Designing a minibinder against a Nocardioides DUF1579 protein

Our target is a DUF1579 domain-containing protein from Nocardioides, and what we see may be just one domain of it.

Here is its sequence: MVDLTALPPGLYRGTVSGEESGDCQCRIEVRRLTEHALSLDYEAVGLDGLQHVEHTIVTSSALHVTAGEFPDVVTFRMSATGQYVADGAPFPMEIHAGWDGGSLTWAWHWAVPGEDLREKSRATTRPVR

And here is our starting binder, 63 residues long: VREEIKKLLEKIAPDPEKRKKLLMKIFQDMIDNVPPEEDTMDPEVQLKYIKENEEKYRKLVAQ

Co-folded model of the target and the binder:
């Protein structure tokens, strides 16, 4: 189980690949909000400009996500198998996050209607020194 | 500036598959080597970096 509340605050930079995002650079700004919560502010930019923006509040058990594609906040809750699963979303969505002490990975999985859930994008980032 | 970057990448790597791999390599190199004070997502910074390293990337693509 990943514990995202242990992320060091600061700027993270990386690259994004996947079916739905073009080849992009990304950055994630991590800020401590309270002793129980962080914010993750994510941007991805490719050769055609800004591709995606997300703002997430991270707690010990949930991710509360807003993004340009969503009219409302979507809450993702940690599952028994270690991925964050969307609560009450109109279609299956998961966030697969990893932190190994040096690299933060952030992957969206969702389902096209009629298809199985699969990875749509993956960001791999590191803290900037 | 973004169109200049696209044209330069097409010149270095005419093959679309190689060009895609090159772009991701460039992005990772910038993340690894550009000081944190500079914005690696700024197209002016990207163009400058590619021009300064053009010979390296031409050699890499030629392999």
């Amino acid at each position: 189980m990943v514990d995202l509340t242990a992320l060091p605050p600061g700027l993270y930079r990386g690259t994004v690949s996947g079916e739905e995002s073009g080849d992009c650079q990304c950055r994630i700004e991590v800020r401590r909000l309270t002793e129980h919560a962080l914010s993750l502010d994510y941007e991805a930019v490719g050769l055609d400009g800004l591709q995606h923006v997300e703002h997430t509040i991270v707690t010990s058990s949930a991710l509360h996500v807003t993004a340009g594609e969503f009219p409302d906040v979507v809450t993702f809750r940690m599952s028994a198998t270690g991925q964050y699963v969307a609560d009450g979303a109109p279609f299956p969505m998961e966030i697969h996050a990893g932190w190994d002490g040096g690299s933060l990975t952030w992957a969206w999985h969702w389902a096209v209607p009629g298809e199985d859930l699969r990875e749509k994008s993956r960001a791999t980032t590191r803290p900037v020194r | 500036v973004r169109e200049e970057i696209k044209k330069l990448l097409e010149k270095i790597a005419p093959d679309p598959e190689k060009r895609k791999k090159l772009l991701m390599k460039i992005f990772q190199d910038m993340i690894d080597n550009v000081p944190p004070e500079e914005d690696t997502m700024d197209p002016e910074v990207q163009l400058k970096y590619i021009k300064e390293n053009e010979e390296k990337y031409r050699k890499l693509v030629a392999q």

The site spans several target strands, bearing R13, T15, D23 through R27 and E43 through V45, along with loops around L47 and V128. The binder meets it with its first two helices and the loop that follows. Every structure and every effect on binding here comes from computation, not experiment. Each variant makes replacements in the best binder so far, which we call the working design.

1. We begin with F27V and M30F in the second helix. F27 rests against the target's C24 and Q25, while M30 only grazes Q25. When both enter the working design, predicted binding declines sharply. Both new side chains contact the target's Q25 and L47, but the binder's I5 and K6 let go of L47. Losing the ring at 27 may be costly, though we cannot separate the two replacements. We keep the starting binder.

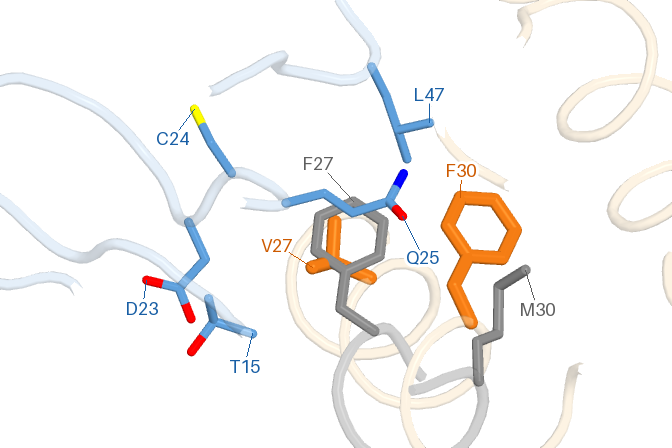
F27V and M30F, with old side chains in gray, new ones in orange, and target residues including C24, Q25 and L47 in blue. Throughout, dashed lines are the polar contacts of just the one model drawn; a bond that most other predictions lack is treated as absent in the text.

2. Next come M24V and F27T. On the same helix, M24 covers the target's T15 and D23, and F27 covers C24 and Q25. Computed binding strength for this variant is far lower than for the working design. The binder cannot be placed reliably, so we have no new contacts to read. Perhaps two short, beta-branched residues cover too little surface or weaken the helix.

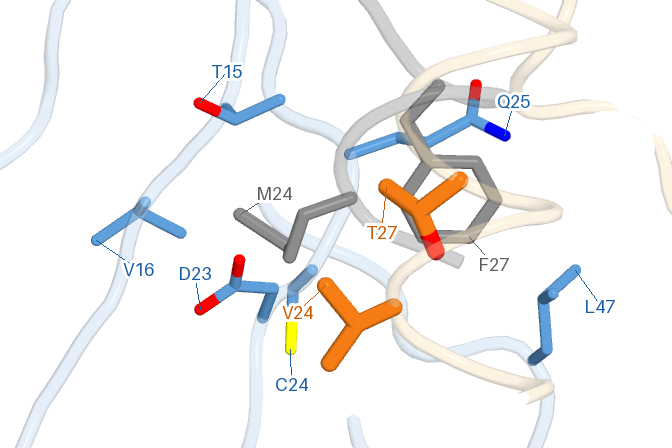
M24V and F27T, with the target's T15, D23, C24 and Q25.

3. Now take F27Y and P36L. F27 lies on the target's C24 and Q25; P36, in the binder's loop, touches the target's V128 and makes a backbone hydrogen bond to R13. Predicted affinity after these replacements is improved. Y27 keeps the same partners, and L36 lies against the target's R13 and V128. Retaining a ring while adding nonpolar surface in the loop may help, but neither replacement is tested alone. This becomes our working design.

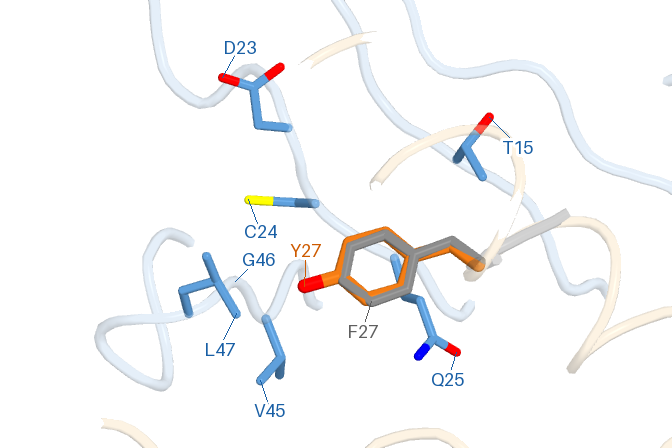
F27Y, with the target's D23, C24, Q25 and L47.

4. Consider K20N and E37M. K20, in the second helix, leans on the target's D23, while E37 in the loop has no lasting partner. The modelled complex is likely looser than with the working design. N20 hardly reaches D23, and M37 finds no partner either. Removing a positive charge beside an aspartate is a plausible cause. We keep neither replacement.

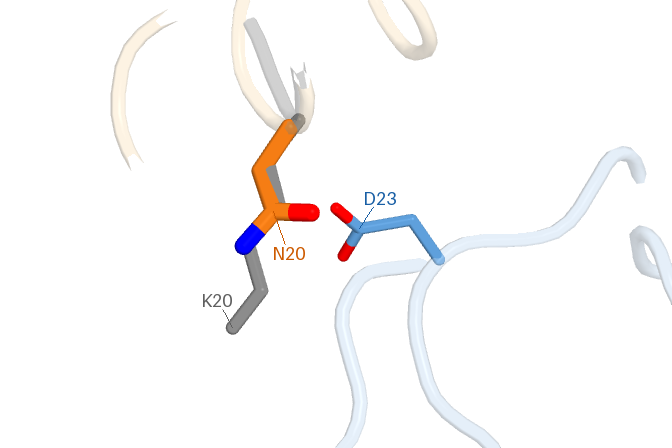
K20N, with the target's D23.

5. We turn to L23N and T40I. L23, in the second helix, touches the target's L47, and T40 in the loop hydrogen-bonds to the target's Q25 through both backbone and side chain. When this pair is introduced, predicted binding improves. N23 still meets L47, while I40 trades those hydrogen bonds for packing against the target's R13 and Q25. Elsewhere, the binder's D32 gains a salt bridge to the target's R126, and Y27 reaches the target's D23. The benefit may therefore be spread across the interface. We carry both forward.

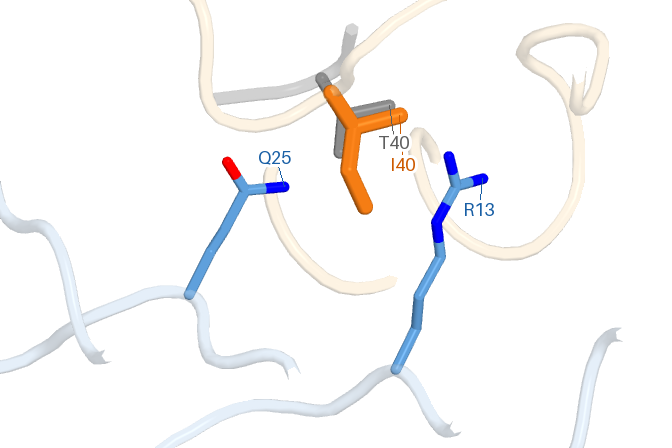
T40I, with the target's R13 and Q25.

6. Here is a single replacement, Y27S. The tyrosine lies across the target's D23, C24 and Q25. Modelled binding strength seems far lower than for the working design. Serine reaches only Q25, and the binder's K20 and D32 lose their salt bridges. Because nothing else is replaced, we have good grounds to infer that a broad ring suits this strand and helps seat the helix. Y27 stays.

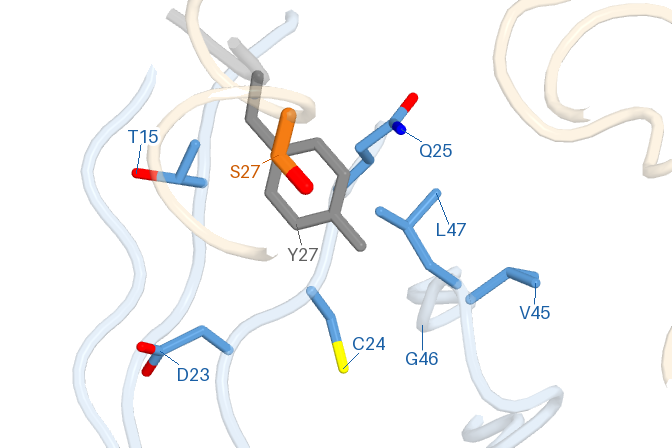
Y27S, with the target's D23, C24 and Q25.

7. Now we try M41D in the loop. Methionine touches the target's Q25, C26 and R27 on one strand and E43, A44 and V45 on another. Expected affinity is greatly reduced. D41 forms salt bridges with the target's R13 and R27, but gives up most of that packing, and the binder shifts position. The new charge pairs apparently cannot repay the lost nonpolar contact, so we set this aside.

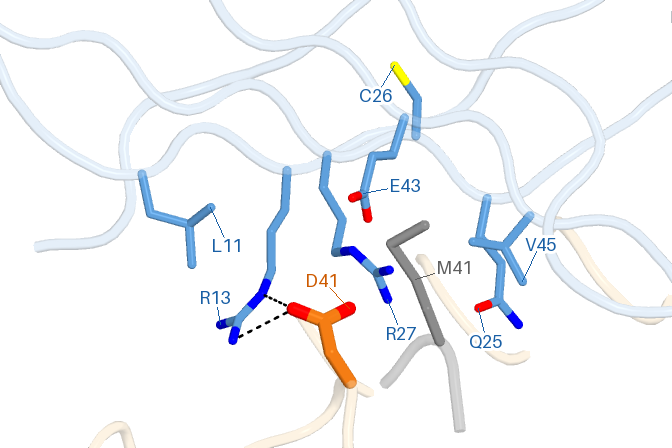
M41D, with the target's R13, R27, E43 and V45.

8. At the same position we try M41L, again replacing the methionine that spans those two target strands. The predicted complex is likely tighter than with the working design. Leucine keeps every partner except the target's A44, and the binder's I31 gains contacts with the target's R13 and R126. Leucine is nonpolar like methionine but less flexible, so it may lose less freedom on binding. L41 joins the working design.

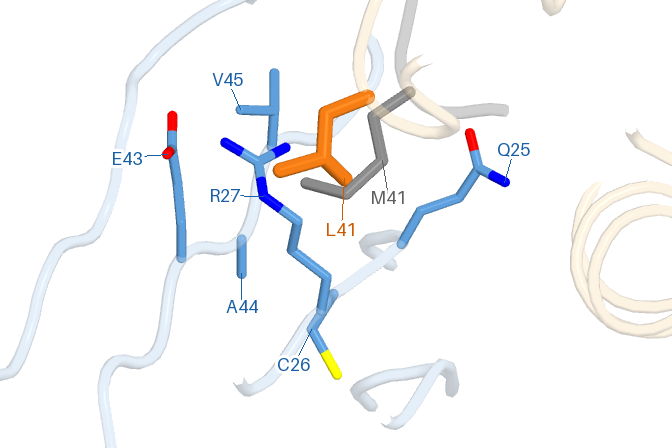
M41L, with the target's Q25, C26, R27, E43 and V45.

9. The next variant combines D32E and E38D. D32, in the second helix, pairs with the target's R126, and the backbone of E38 in the loop hydrogen-bonds to the target's R13. When these are introduced, computed binding declines steeply. D38 keeps the backbone bond, but E32 has no stable contact, and the binder's Q28 loses the target's T15. Both charges are preserved, which suggests that side-chain length matters. We discard the pair.

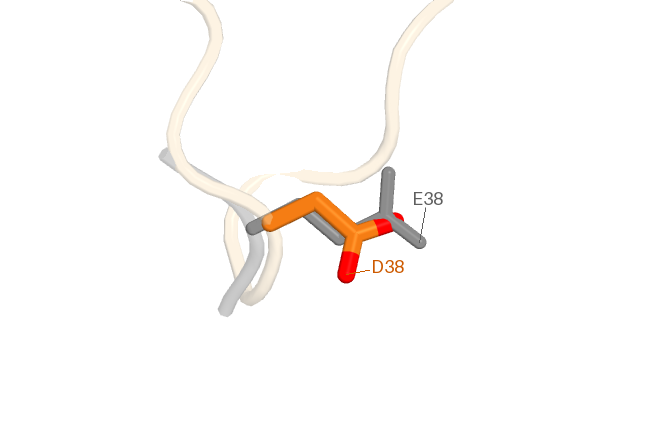
A close view of the binder's E38D replacement.

10. Take L9I with D32I. L9, in the first helix, touches the target's L47, and D32 has its salt bridge to R126. Predicted binding strength is much lower than for the working design. I9 still touches L47, whereas I32 makes no lasting contact, and the binder's Q28 again leaves T15. The missing salt bridge is a likely contributor, although L9I may share the blame.

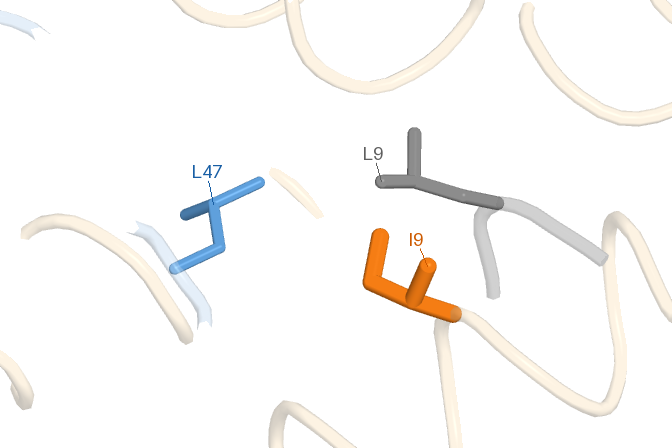
L9I, with the target's L47.

11. Now we pair D32T with I40Y. D32 holds the target's R126, and I40 rests on the target's R13. Modelled affinity after these replacements is reduced. T32 only brushes R126. Y40 adds packing against the target's Q25 and C26, with hydrogen bonds to the backbone of G14 and C26. Those additions may soften the loss of the salt bridge, but we never see tyrosine alone here. The working design stands.

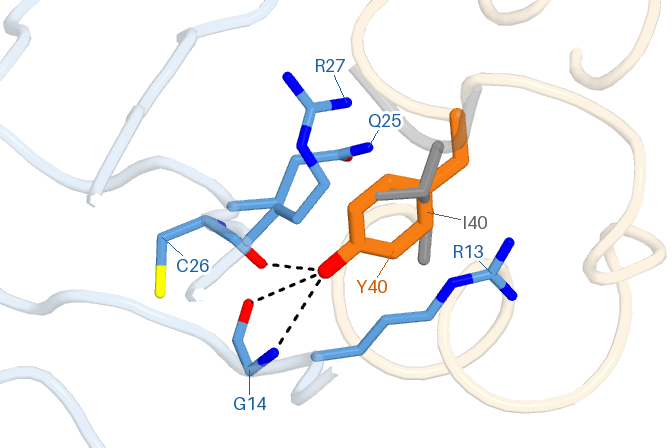
I40Y, with the target's R13, G14, Q25 and C26.

12. Consider I31W by itself. This second-helix isoleucine sits against the target's R13, G14 and R126, and its backbone hydrogen-bonds to R13. The complex is predicted to be far looser than with the working design. No trustworthy arrangement of the two proteins emerges, so we can only suspect that tryptophan is too bulky where the helix approaches the strand.

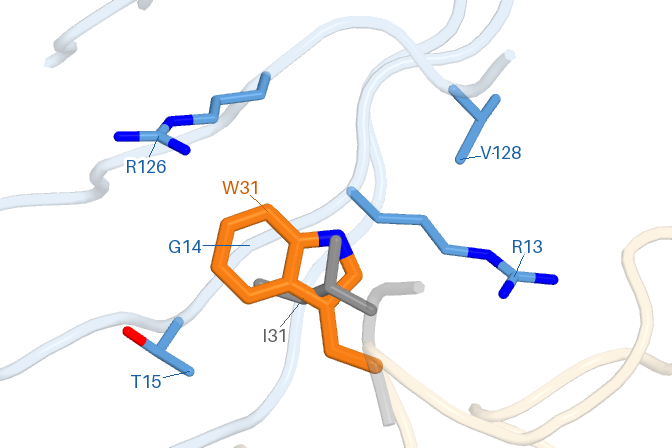
I31W, with the target's R13, G14 and R126.

13. Next are N23L, restoring the original leucine, and I31V. N23 touches the target's L47, and I31 touches the target's R13, G14 and R126. When both enter the working design, predicted binding declines. L23 keeps the L47 contact, but V31 loses R126 and the backbone bond to R13. Valine may be a little too short, though the reversal at 23 could also matter. We retain N23 and I31.

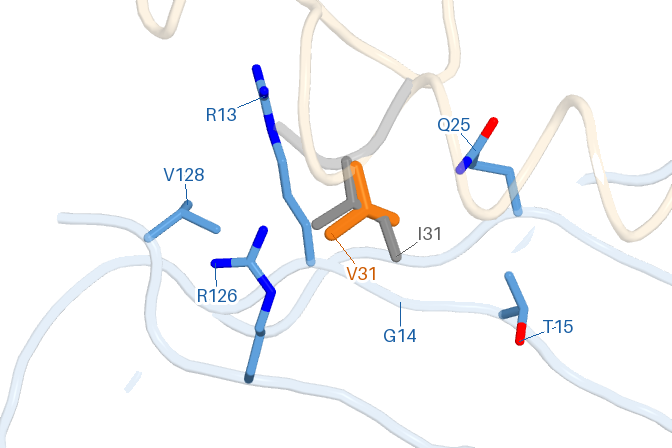
I31V, with the target's R13, G14 and R126.

14. We move to the first helix for R2E and K6Y. R2 hydrogen-bonds to the backbone of the target's G46 and touches G49; K6 lies against the target's L47. Computed binding strength seems about level with the working design. E2 loses the hydrogen bond but keeps G49, and Y6 keeps L47. This edge appears to accept quite different chemistry, but with no clear gain we adopt neither.

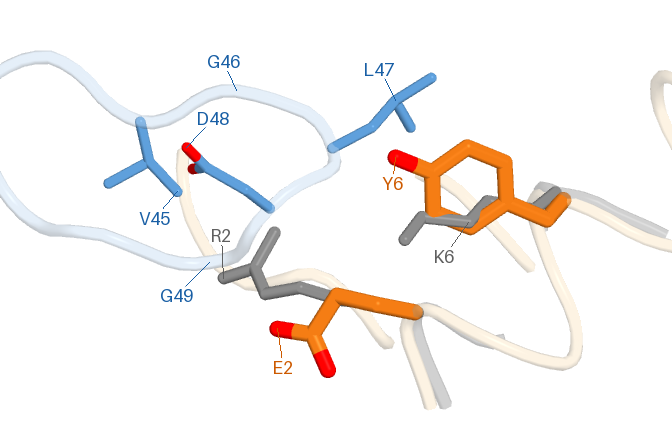
R2E and K6Y, with the target's G46, L47 and G49.

15. Now take R2M and Q46R. R2 meets the target's G46 and G49, while Q46, in the binder's third helix, merely skims the target's Q25 and L47. Predicted affinity is essentially unchanged. M2 settles against the target's L47 and G49, and R46 scarcely reaches Q25. The hydrogen bond from R2 again looks dispensable. The working design stays as it is.

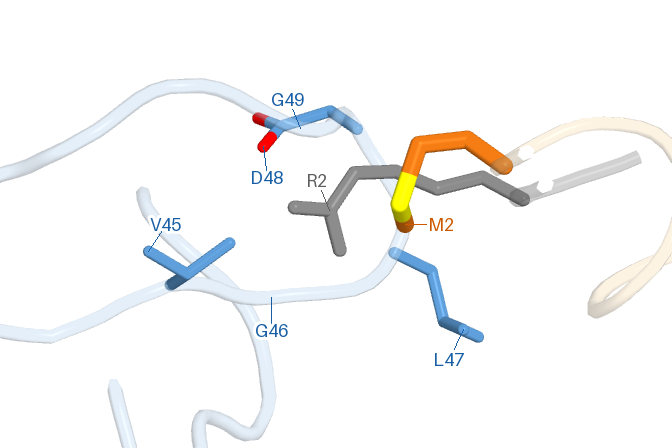
R2M, with the target's G46, L47 and G49.

16. Here we combine M30Q and L36D. M30 contacts the target's Q25, and L36 contacts the target's V128 and R129. The modelled complex is likely much looser than with the working design. Q30 loses Q25 and makes a backbone hydrogen bond to the target's R13. D36 keeps V128, forms a salt bridge with R13 and hydrogen-bonds to the backbone of R129. These contacts do not readily explain the drop; stripping water from the new polar groups may cost more than their bonds return.

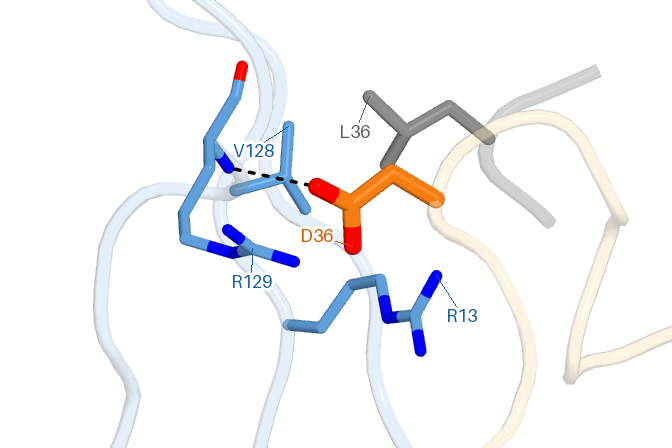
L36D, with the target's R13, V128 and R129.

17. Consider I40P and L41E. I40 touches the target's R13, and L41 touches the target's Q25, C26, R27, E43 and V45. When these are introduced, predicted binding falls sharply. P40 keeps R13 and adds a backbone bond to Q25. E41 forms a salt bridge with R13, but packs less widely and sits close to the target's negatively charged E43. As with M41D, an acid seems poorly suited here, though proline may also constrain the loop. We keep neither.

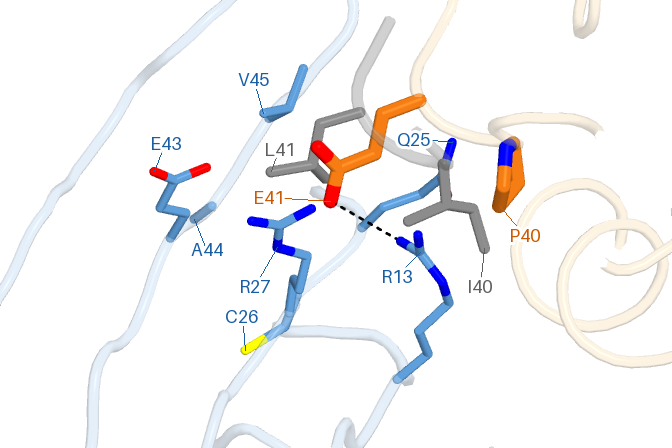
I40P and L41E, with the target's R13, Q25, E43 and V45.

Our best design is therefore variant 8, carrying L23N, F27Y, P36L, T40I and M41L. It is predicted to bind far better than the starting binder, and its interface is modelled with confidence.

Here is its sequence: VREEIKKLLEKIAPDPEKRKKLNMKIYQDMIDNVPLEEDILDPEVQLKYIKENEEKYRKLVAQ

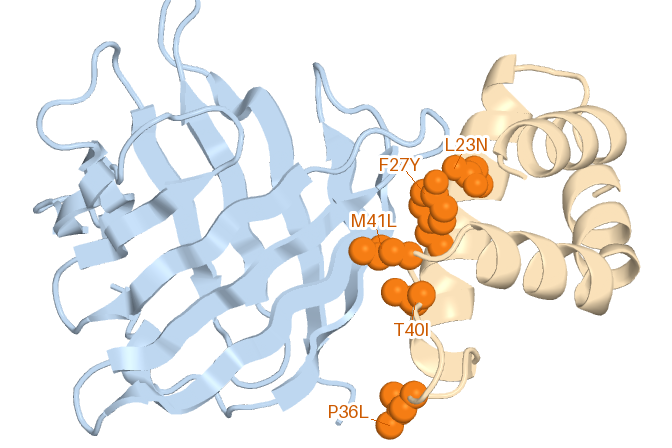
The whole final complex, with the target in pale blue, the binder in pale orange, and side chains that differ from the start as orange spheres.

So what does this target want? The predictions favor an interface carried by the binder's second helix and the following loop. The clearest preferences are an aromatic ring at 27, over the target's D23 to Q25; leucine at 41, spanning two strands; and isoleucine at 31, beside the target's R13 and G14. Paired replacements suggest, less firmly, aspartate at 32 for the target's R126, lysine at 20 for the target's D23, asparagine at 23, methionine at 30, and nonpolar side chains at 36 and 40. Binder positions 2, 6 and 46 appear more forgiving.

The predictions argue against small residues at 27, tryptophan at 31, acids at 41 and probably an acid at 36. Although the site is rich in arginine, they favor preserving close nonpolar packing over trading it for new salt bridges.